Engineer: How does this antibody Fv sit on its target, the chaperonin-like RbcX protein from Streptophyta?

Target: MFVPGFGEKSPEAKAADSLHNFFTFTALKIVLSQLQSYNPDAYKDLMEFAQKSPLKDGDEFVHQLMRVSPQHKTLAMRILEVRSAYASEDFEWDNVQKLSKKRMEESNTKVLREFLQQSSGMS

Starting design: VH: DVQLKQSGPGLVQPSQSLSITCTVSGFKSNNMVVHWVRQSPGKGLEWLGVIFSDDSKSYNAAFISRLTISKDNSKSQVFFKMNSLQANDTGIYYCGRDRTGIPMAYWGQGTSVTVSS VL: DIQMTQTTSSLSASLGDRVTISCRASQDVENRLNWYQQKPDGTVKLLIYYASGLHSGVPSRFSGSGSGTDYSLTISNLEQEDIATYFCQQNYKAPPTFGGGTKLEIK

Co-folded model of the target and the binder:
Amino acid sequence: MFVPGFGEKSPEAKAADSLHNFFTFTALKIVLSQLQSYNPDAYKDLMEFAQKSPLKDGDEFVHQLMRVSPQHKTLAMRILEVRSAYASEDFEWDNVQKLSKKRMEESNTKVLREFLQQSSGMS
Amino acid sequence: DVQLKQSGPGLVQPSQSLSITCTVSGFKSNNMVVHWVRQSPGKGLEWLGVIFSDDSKSYNAAFISRLTISKDNSKSQVFFKMNSLQANDTGIYYCGRDRTGIPMAYWGQGTSVTVSS
Amino acid sequence: DIQMTQTTSSLSASLGDRVTISCRASQDVENRLNWYQQKPDGTVKLLIYYASGLHSGVPSRFSGSGSGTDYSLTISNLEQEDIATYFCQQNYKAPPTFGGGTKLEIK
């Protein structure tokens, strides 16, 4: 039986955790946007909860939200459903890879230029 | 690929009910959020209501007393029923589905409704 | 209810032109402003969401801009298929409301 807490997660698993949290809080934003338009009372309730809660661990956020009331549990279920829909329908997976590669190329060039300029300026 | 197909009668007698079915296809997600909008010569485009995936609903206050929106998730169908139609209810009725986080991204073809005796 | 105003109801332009359609809200709608295209056959498509987001499959010659109460749809390099009526819509507060539309014709 695997014992939790031994060994570090792989780099890919750490990246997947970050995406998971991003999708969770993106879904929170989408649900808040819907509620703001169509159910202002539920919007106020969810905003109050979100303002008091750490926006770090998406699953922990959703678990705590479910415990507040039956109405909050319904909102948590919507967040989960929207999270899955966003990841499968709207998120541009291939574009993330392209943007990451471009950013690394540009940043590497910029960092090297700044180092060379600093070295020259120190003369 | 994404399609919202509307069915229902085009001619309705005064004081009768209008029923339209919107069938949604081409989506991977079951997060189905569907709005109803009508277009009339006198008032242009008017939002009528919305049904969310969890069956929660919001109706335009001007129509809430005679409008019912419901759905059947297993058939990917949304049902629109409006009672007590009068001549000023003549117009084109549309269903529209959200893309996740983007309201009314996809529209049905429209149902032309004429209310006459 | 938030009133949406498109003061230009009809607009005529030539192929290749750049056209701007205006929309004004009766209050700040915080960029919760969408643009729809209705073709003469009644077909409706989303063009722009959240004031400036280009919907998937919409040509890049369409762009949206604005904030607060004042918003615009710009069509550059006008094409024959752009003959349509264009509606703005706010979804900041229920009920969502539409502008009266701007009918675009090609000379």

Analyst: All structures and outcomes here are model predictions, untested by experiment. Numbering runs sequentially along each chain.

Target Tyr38 is surrounded by heavy His35, Trp47, Val50, Phe52 and Ser58 and light Ala94 and Pro96. The heavy loops also cover a helical stretch from target Arg78 to Asp90, while the light chain hydrogen-bonds to target Ser33, Gln36 and Ser37. This design is our first reference.

Engineer: What does heavy Asp54Phe, in CDR-H2, do in round one?

Analyst: Computed binding is about level, so the reference stays. Packing against target Met77 and Arg78 replaces a salt bridge to that arginine, which also loses its hydrogen bond with heavy Ser56. The packing may offset the polar losses.

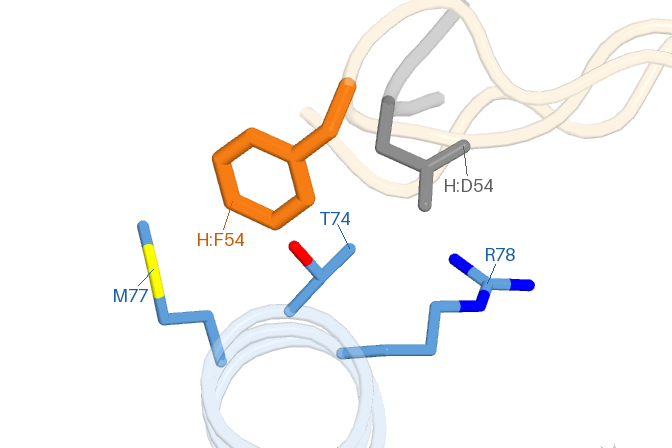
Heavy Asp54Phe, old side chain gray and new orange, with target Met77 and Arg78 in blue. Throughout, dashed lines are the polar contacts of just the one model drawn; the text counts only contacts that most of the models share.

Engineer: And heavy Ser29Gln and Thr100Lys with light Tyr92Gln?

Analyst: A large predicted loss, so they are dropped. Heavy Ser29 and Thr100 originally meet the helix around target Ala85, and light Tyr92 meets target Gln36. The variant cannot be placed reliably, so its contacts offer no explanation.

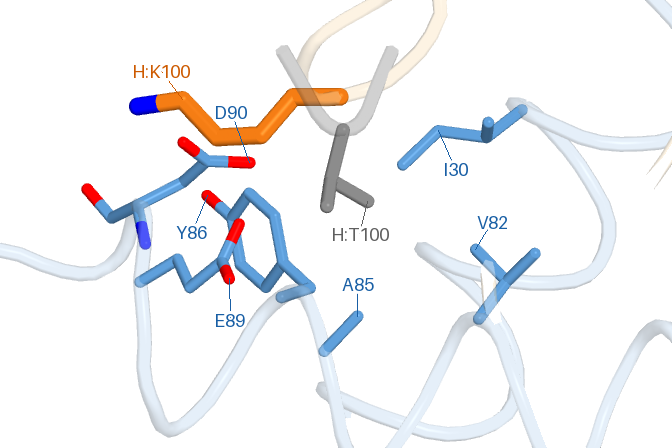
Heavy Thr100Lys, overlaid on the earlier pose, near target Ala85, Tyr86 and Asp90.

Engineer: What about heavy Thr100Val alone, in CDR-H3?

Analyst: It is predicted to bind better and becomes the reference. Valine keeps the packing on target Ala85 and Tyr86 and the backbone hydrogen bond to target Asp90, and adds contact with target Glu89. Swapping hydroxyl for methyl probably suits this partly nonpolar patch. Nearby, target Glu89 gains a salt bridge with heavy Arg97 but loses its hydrogen bond to the heavy Lys28 backbone.

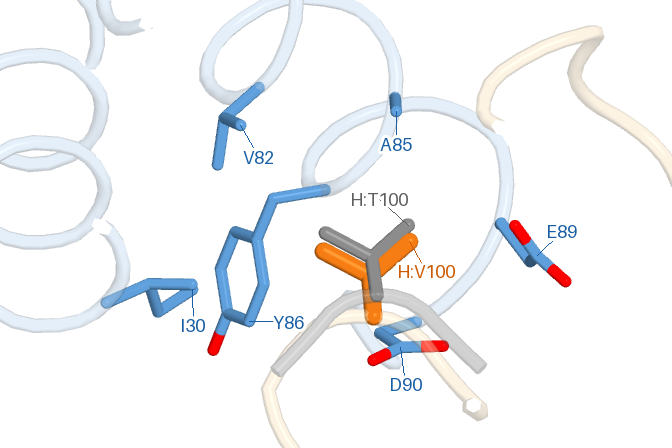
Heavy Thr100Val with target Ala85, Tyr86, Glu89 and Asp90.

Engineer: In the same loop, how do heavy Arg99Phe and Gly101Lys fare?

Analyst: Computed binding goes down sharply, and neither is kept. Phenylalanine lies against target Glu89 and Asp90 but forfeits arginine's salt bridge to the latter. Lysine, where glycine made little contact, forms its own bridge there and touches target Ile30. Relocating the charge apparently isn't enough, or the loop may need glycine's flexibility.

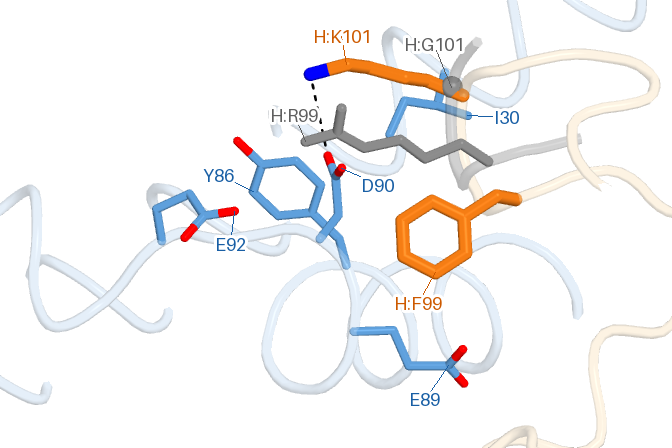
Heavy Arg99Phe and Gly101Lys with target Ile30, Glu89 and Asp90.

Engineer: Round five pairs heavy Ser58Ala with light Tyr92Glu. What happens?

Analyst: This is expected to be a weaker binder, so the reference holds. Alanine touches target Tyr38 as serine does. In CDR-L3, glutamate gives up tyrosine's packing on target Gln36, and light Arg32 loses its hydrogen bond to that glutamine, making the light mutation the likelier cause.

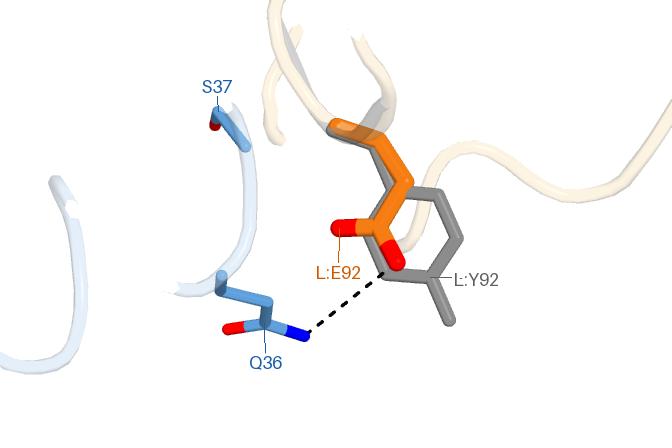
Light Tyr92Glu beside target Gln36 and Ser37.

Engineer: What about heavy Gly101Asn with light Tyr92His and Pro96Ser?

Analyst: The set is predicted to be harmless, but isn't adopted. Asparagine adds packing on target Ile30 and Tyr86 and a backbone hydrogen bond to target Asp90. The light positions largely let go of target Gln36 and Tyr38, so gains and losses may cancel.

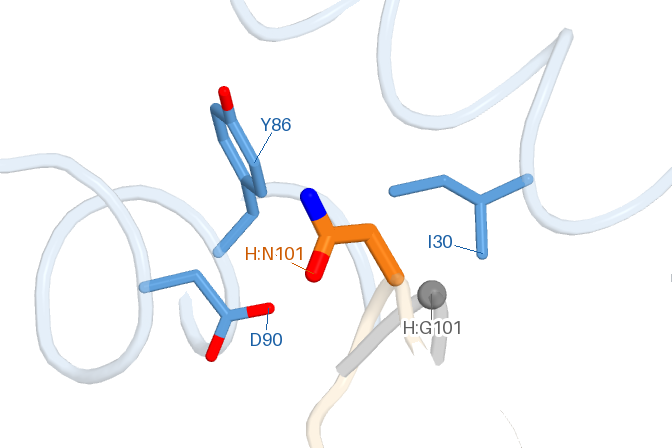
Heavy Gly101Asn with target Ile30, Tyr86 and Asp90.

Engineer: And heavy Asn31Tyr, in CDR-H1, with heavy Ser56Glu, in CDR-H2?

Analyst: A predicted gain, and both enter the reference. Asparagine rests only on target Ala85, whereas tyrosine spans target Glu81, Val82 and Ala85 and hydrogen-bonds to target Gln34. Glutamate turns serine's hydrogen bond with target Arg78 into a salt bridge and hydrogen-bonds to target Asn39. Broader packing and complementary charge could both contribute.

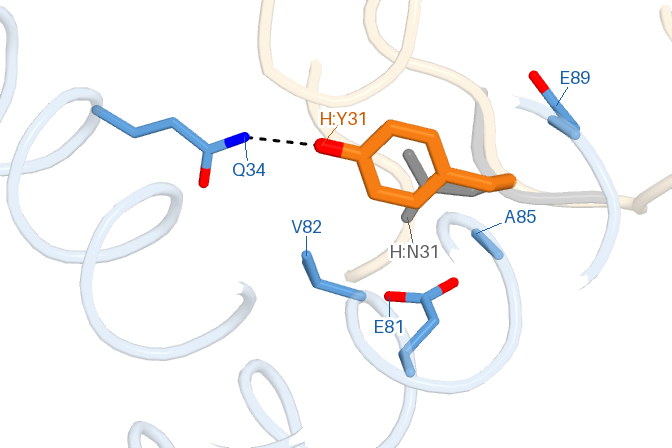
Heavy Asn31Tyr with target Gln34, Glu81, Val82 and Ala85.

Engineer: What comes of heavy Phe27Ile and Arg97Asn plus light Tyr92Asp?

Analyst: They are predicted to be harmful together and are discarded. Target Glu89 loses the phenylalanine's packing, the arginine's salt bridge, and packing from heavy Ser29 and Val100. Aspartate trades tyrosine's packing on target Gln36 for a hydrogen bond, which seemingly cannot compensate.

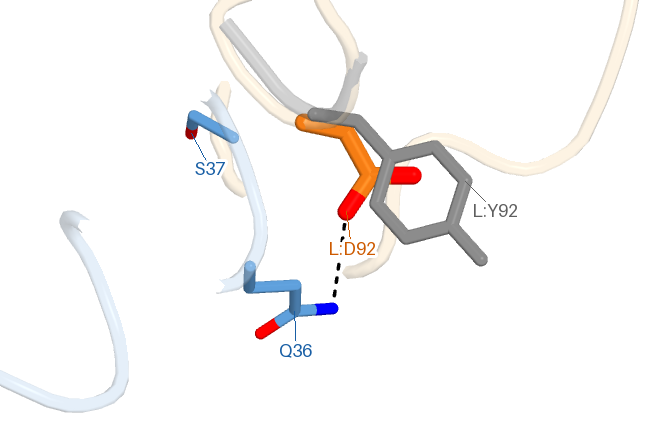
Light Tyr92Asp near target Gln36 and Ser37.

Engineer: How does round nine go, with heavy Phe52Tyr and light Lys93Met?

Analyst: The variant is predicted to bind worse, so neither stays. The ring keeps target Gln34 and Arg78 but loses target Tyr38, and heavy Glu56 no longer hydrogen-bonds to target Asn39. Light position 93 only grazes target Ser37 either way, which suggests the added hydroxyl fits poorly.

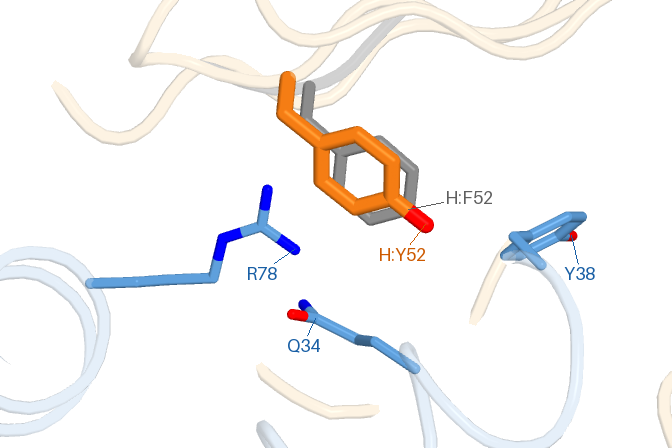
Heavy Phe52Tyr among target Gln34, Tyr38 and Arg78.

Engineer: And heavy Tyr31Asp by itself?

Analyst: It is expected to be a much weaker binder, so tyrosine remains. The hydrogen bond to target Gln34 disappears, packing shrinks to target Ala85, and a negative charge lands beside target Glu81. Lost surface and repulsion probably both matter.

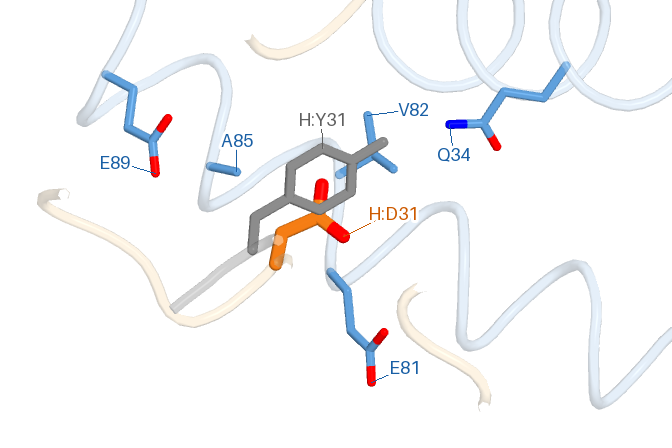
Heavy Tyr31Asp with target Gln34, Glu81 and Ala85.

Engineer: What does heavy Ser58Ala do alone?

Analyst: Computed binding hardly moves, and serine stays. Either side chain contacts target Tyr38, so the hydroxyl seems dispensable. That points further toward light Tyr92Glu in round five, although the reference has since changed.

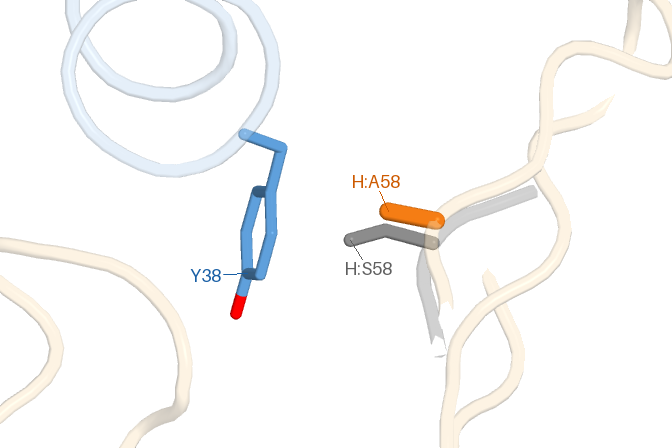
Heavy Ser58Ala beside target Tyr38.

Engineer: How about heavy Tyr31Ser and Phe52His with light Ala94Gly?

Analyst: A large predicted loss, and none is carried forward. Serine retains only target Glu81 from tyrosine's contacts. Histidine hydrogen-bonds to target Arg78 but loses target Gln34 and Tyr38. Glycine preserves backbone bonding to target Ser37 without alanine's packing on target Tyr38. The smaller side chains probably leave the interface underfilled.

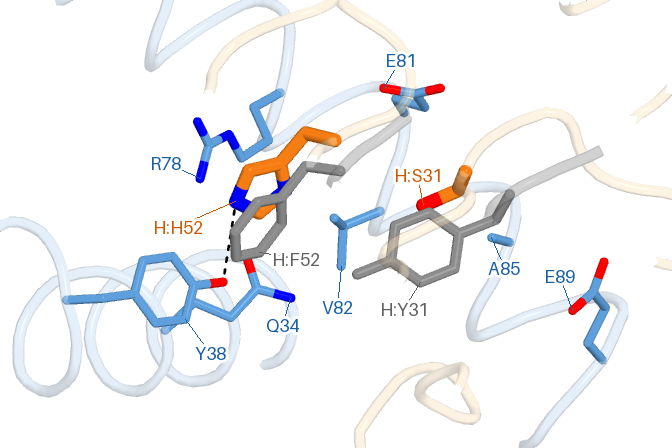
Heavy Tyr31Ser and Phe52His with target Gln34, Tyr38, Arg78 and Glu81.

Engineer: And heavy Ser58Val, Arg99Gln and Val100Ile?

Analyst: They are predicted to be roughly neutral, leaving the reference unchanged. Valine and isoleucine keep their predecessors' contacts, while glutamine touches target Asp90 without a salt bridge. That bridge may therefore be optional, at least in this combination.

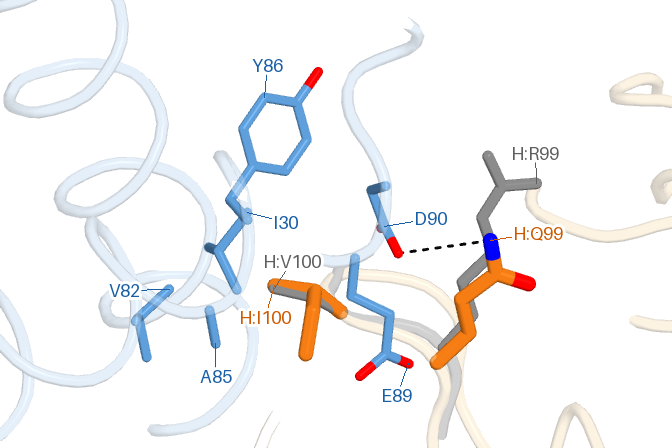
Heavy Val100Ile and Arg99Gln with target Tyr86, Glu89 and Asp90.

Engineer: What follows from heavy Lys28Arg with light Tyr92Leu and Pro96Asp?

Analyst: Computed binding goes up, making this the reference. Each keeps its position's packing and adds a hydrogen bond: arginine to the backbone of target Ser88, leucine through its own backbone to target Ser37, and aspartate to target Tyr38. Light Glu30 also gains one to target Gln36. The added bonding plausibly helps, but no single mutation can take the credit.

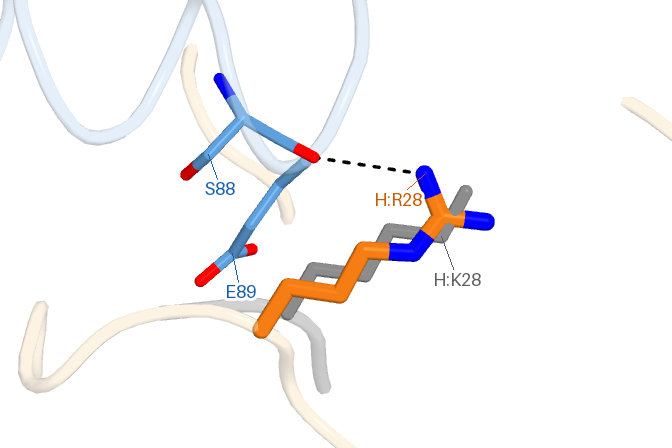
Heavy Lys28Arg with target Ser88 and Glu89.

Engineer: And heavy Asp54Glu and Val100Tyr with light Asp96Met?

Analyst: That design is predicted to bind worse and is set aside. Glutamate, despite the same charge, loses the salt bridge to target Arg78. Tyrosine keeps only target Tyr86 from valine's contacts, perhaps because it is too bulky. Methionine touches target Tyr38 without aspartate's hydrogen bond.

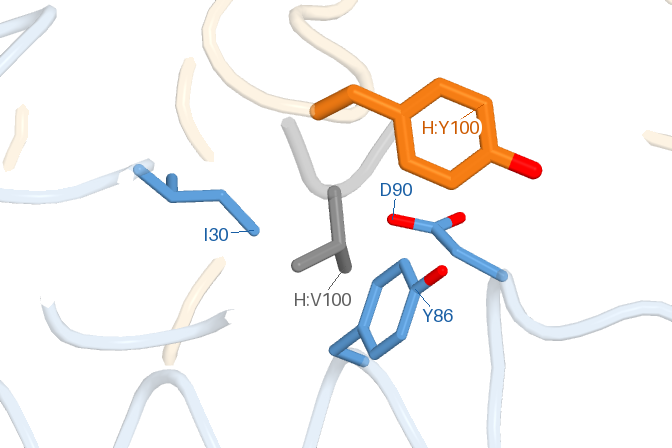
Heavy Val100Tyr, with the old binder overlaid on the new pose, near target Ile30, Tyr86 and Asp90.

Engineer: What does heavy Ser58Ala do on this reference?

Analyst: Again it is predicted to be harmless, with no gain, so serine stays. Alanine preserves the contact with target Tyr38.

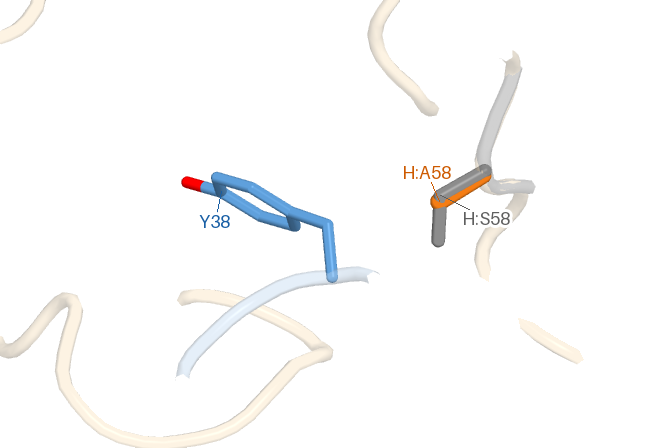
Heavy Ser58Ala next to target Tyr38.

Engineer: Which design is best overall?

Analyst: The one from round fourteen, predicted to bind far better than the start. It carries heavy Lys28Arg, Asn31Tyr, Ser56Glu and Thr100Val, and light Tyr92Leu and Pro96Asp.

Final design: VH: DVQLKQSGPGLVQPSQSLSITCTVSGFRSNYMVVHWVRQSPGKGLEWLGVIFSDDEKSYNAAFISRLTISKDNSKSQVFFKMNSLQANDTGIYYCGRDRVGIPMAYWGQGTSVTVSS VL: DIQMTQTTSSLSASLGDRVTISCRASQDVENRLNWYQQKPDGTVKLLIYYASGLHSGVPSRFSGSGSGTDYSLTISNLEQEDIATYFCQQNLKAPDTFGGGTKLEIK

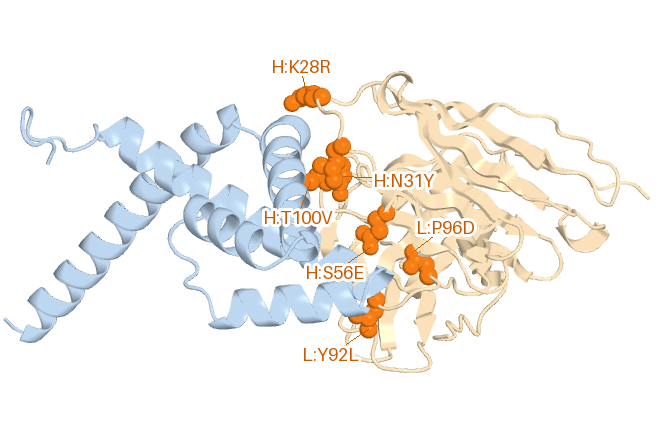
The final complex, target pale blue and binder pale orange, with changed side chains as orange spheres.

Engineer: So what does this target want from a binder?

Analyst: Along its helical stretch, the predictions favor tyrosine at heavy 31 and a compact, branched hydrophobic residue at heavy 100, both supported by single mutations. With less direct evidence, they favor acidic heavy Asp54 and Glu56 by target Arg78, and heavy Phe27, Arg28 and Arg97 around target Glu89. Target Tyr38 appears to suit the plain ring of heavy Phe52 and a hydrogen-bond acceptor at light 96, while target Gln36 suits leucine or tyrosine at light 92. Heavy 58 tolerates small substitutes, and heavy 54 can exchange charge for aromatic packing.

The predictions disfavor aspartate at heavy 31, beside target Glu81. Judging from combined mutations, they also argue against lysine or tyrosine at heavy 100, polar rings at heavy 52, acids at light 92, pairing heavy Phe99 with Lys101, and stripping contacts from target Glu89.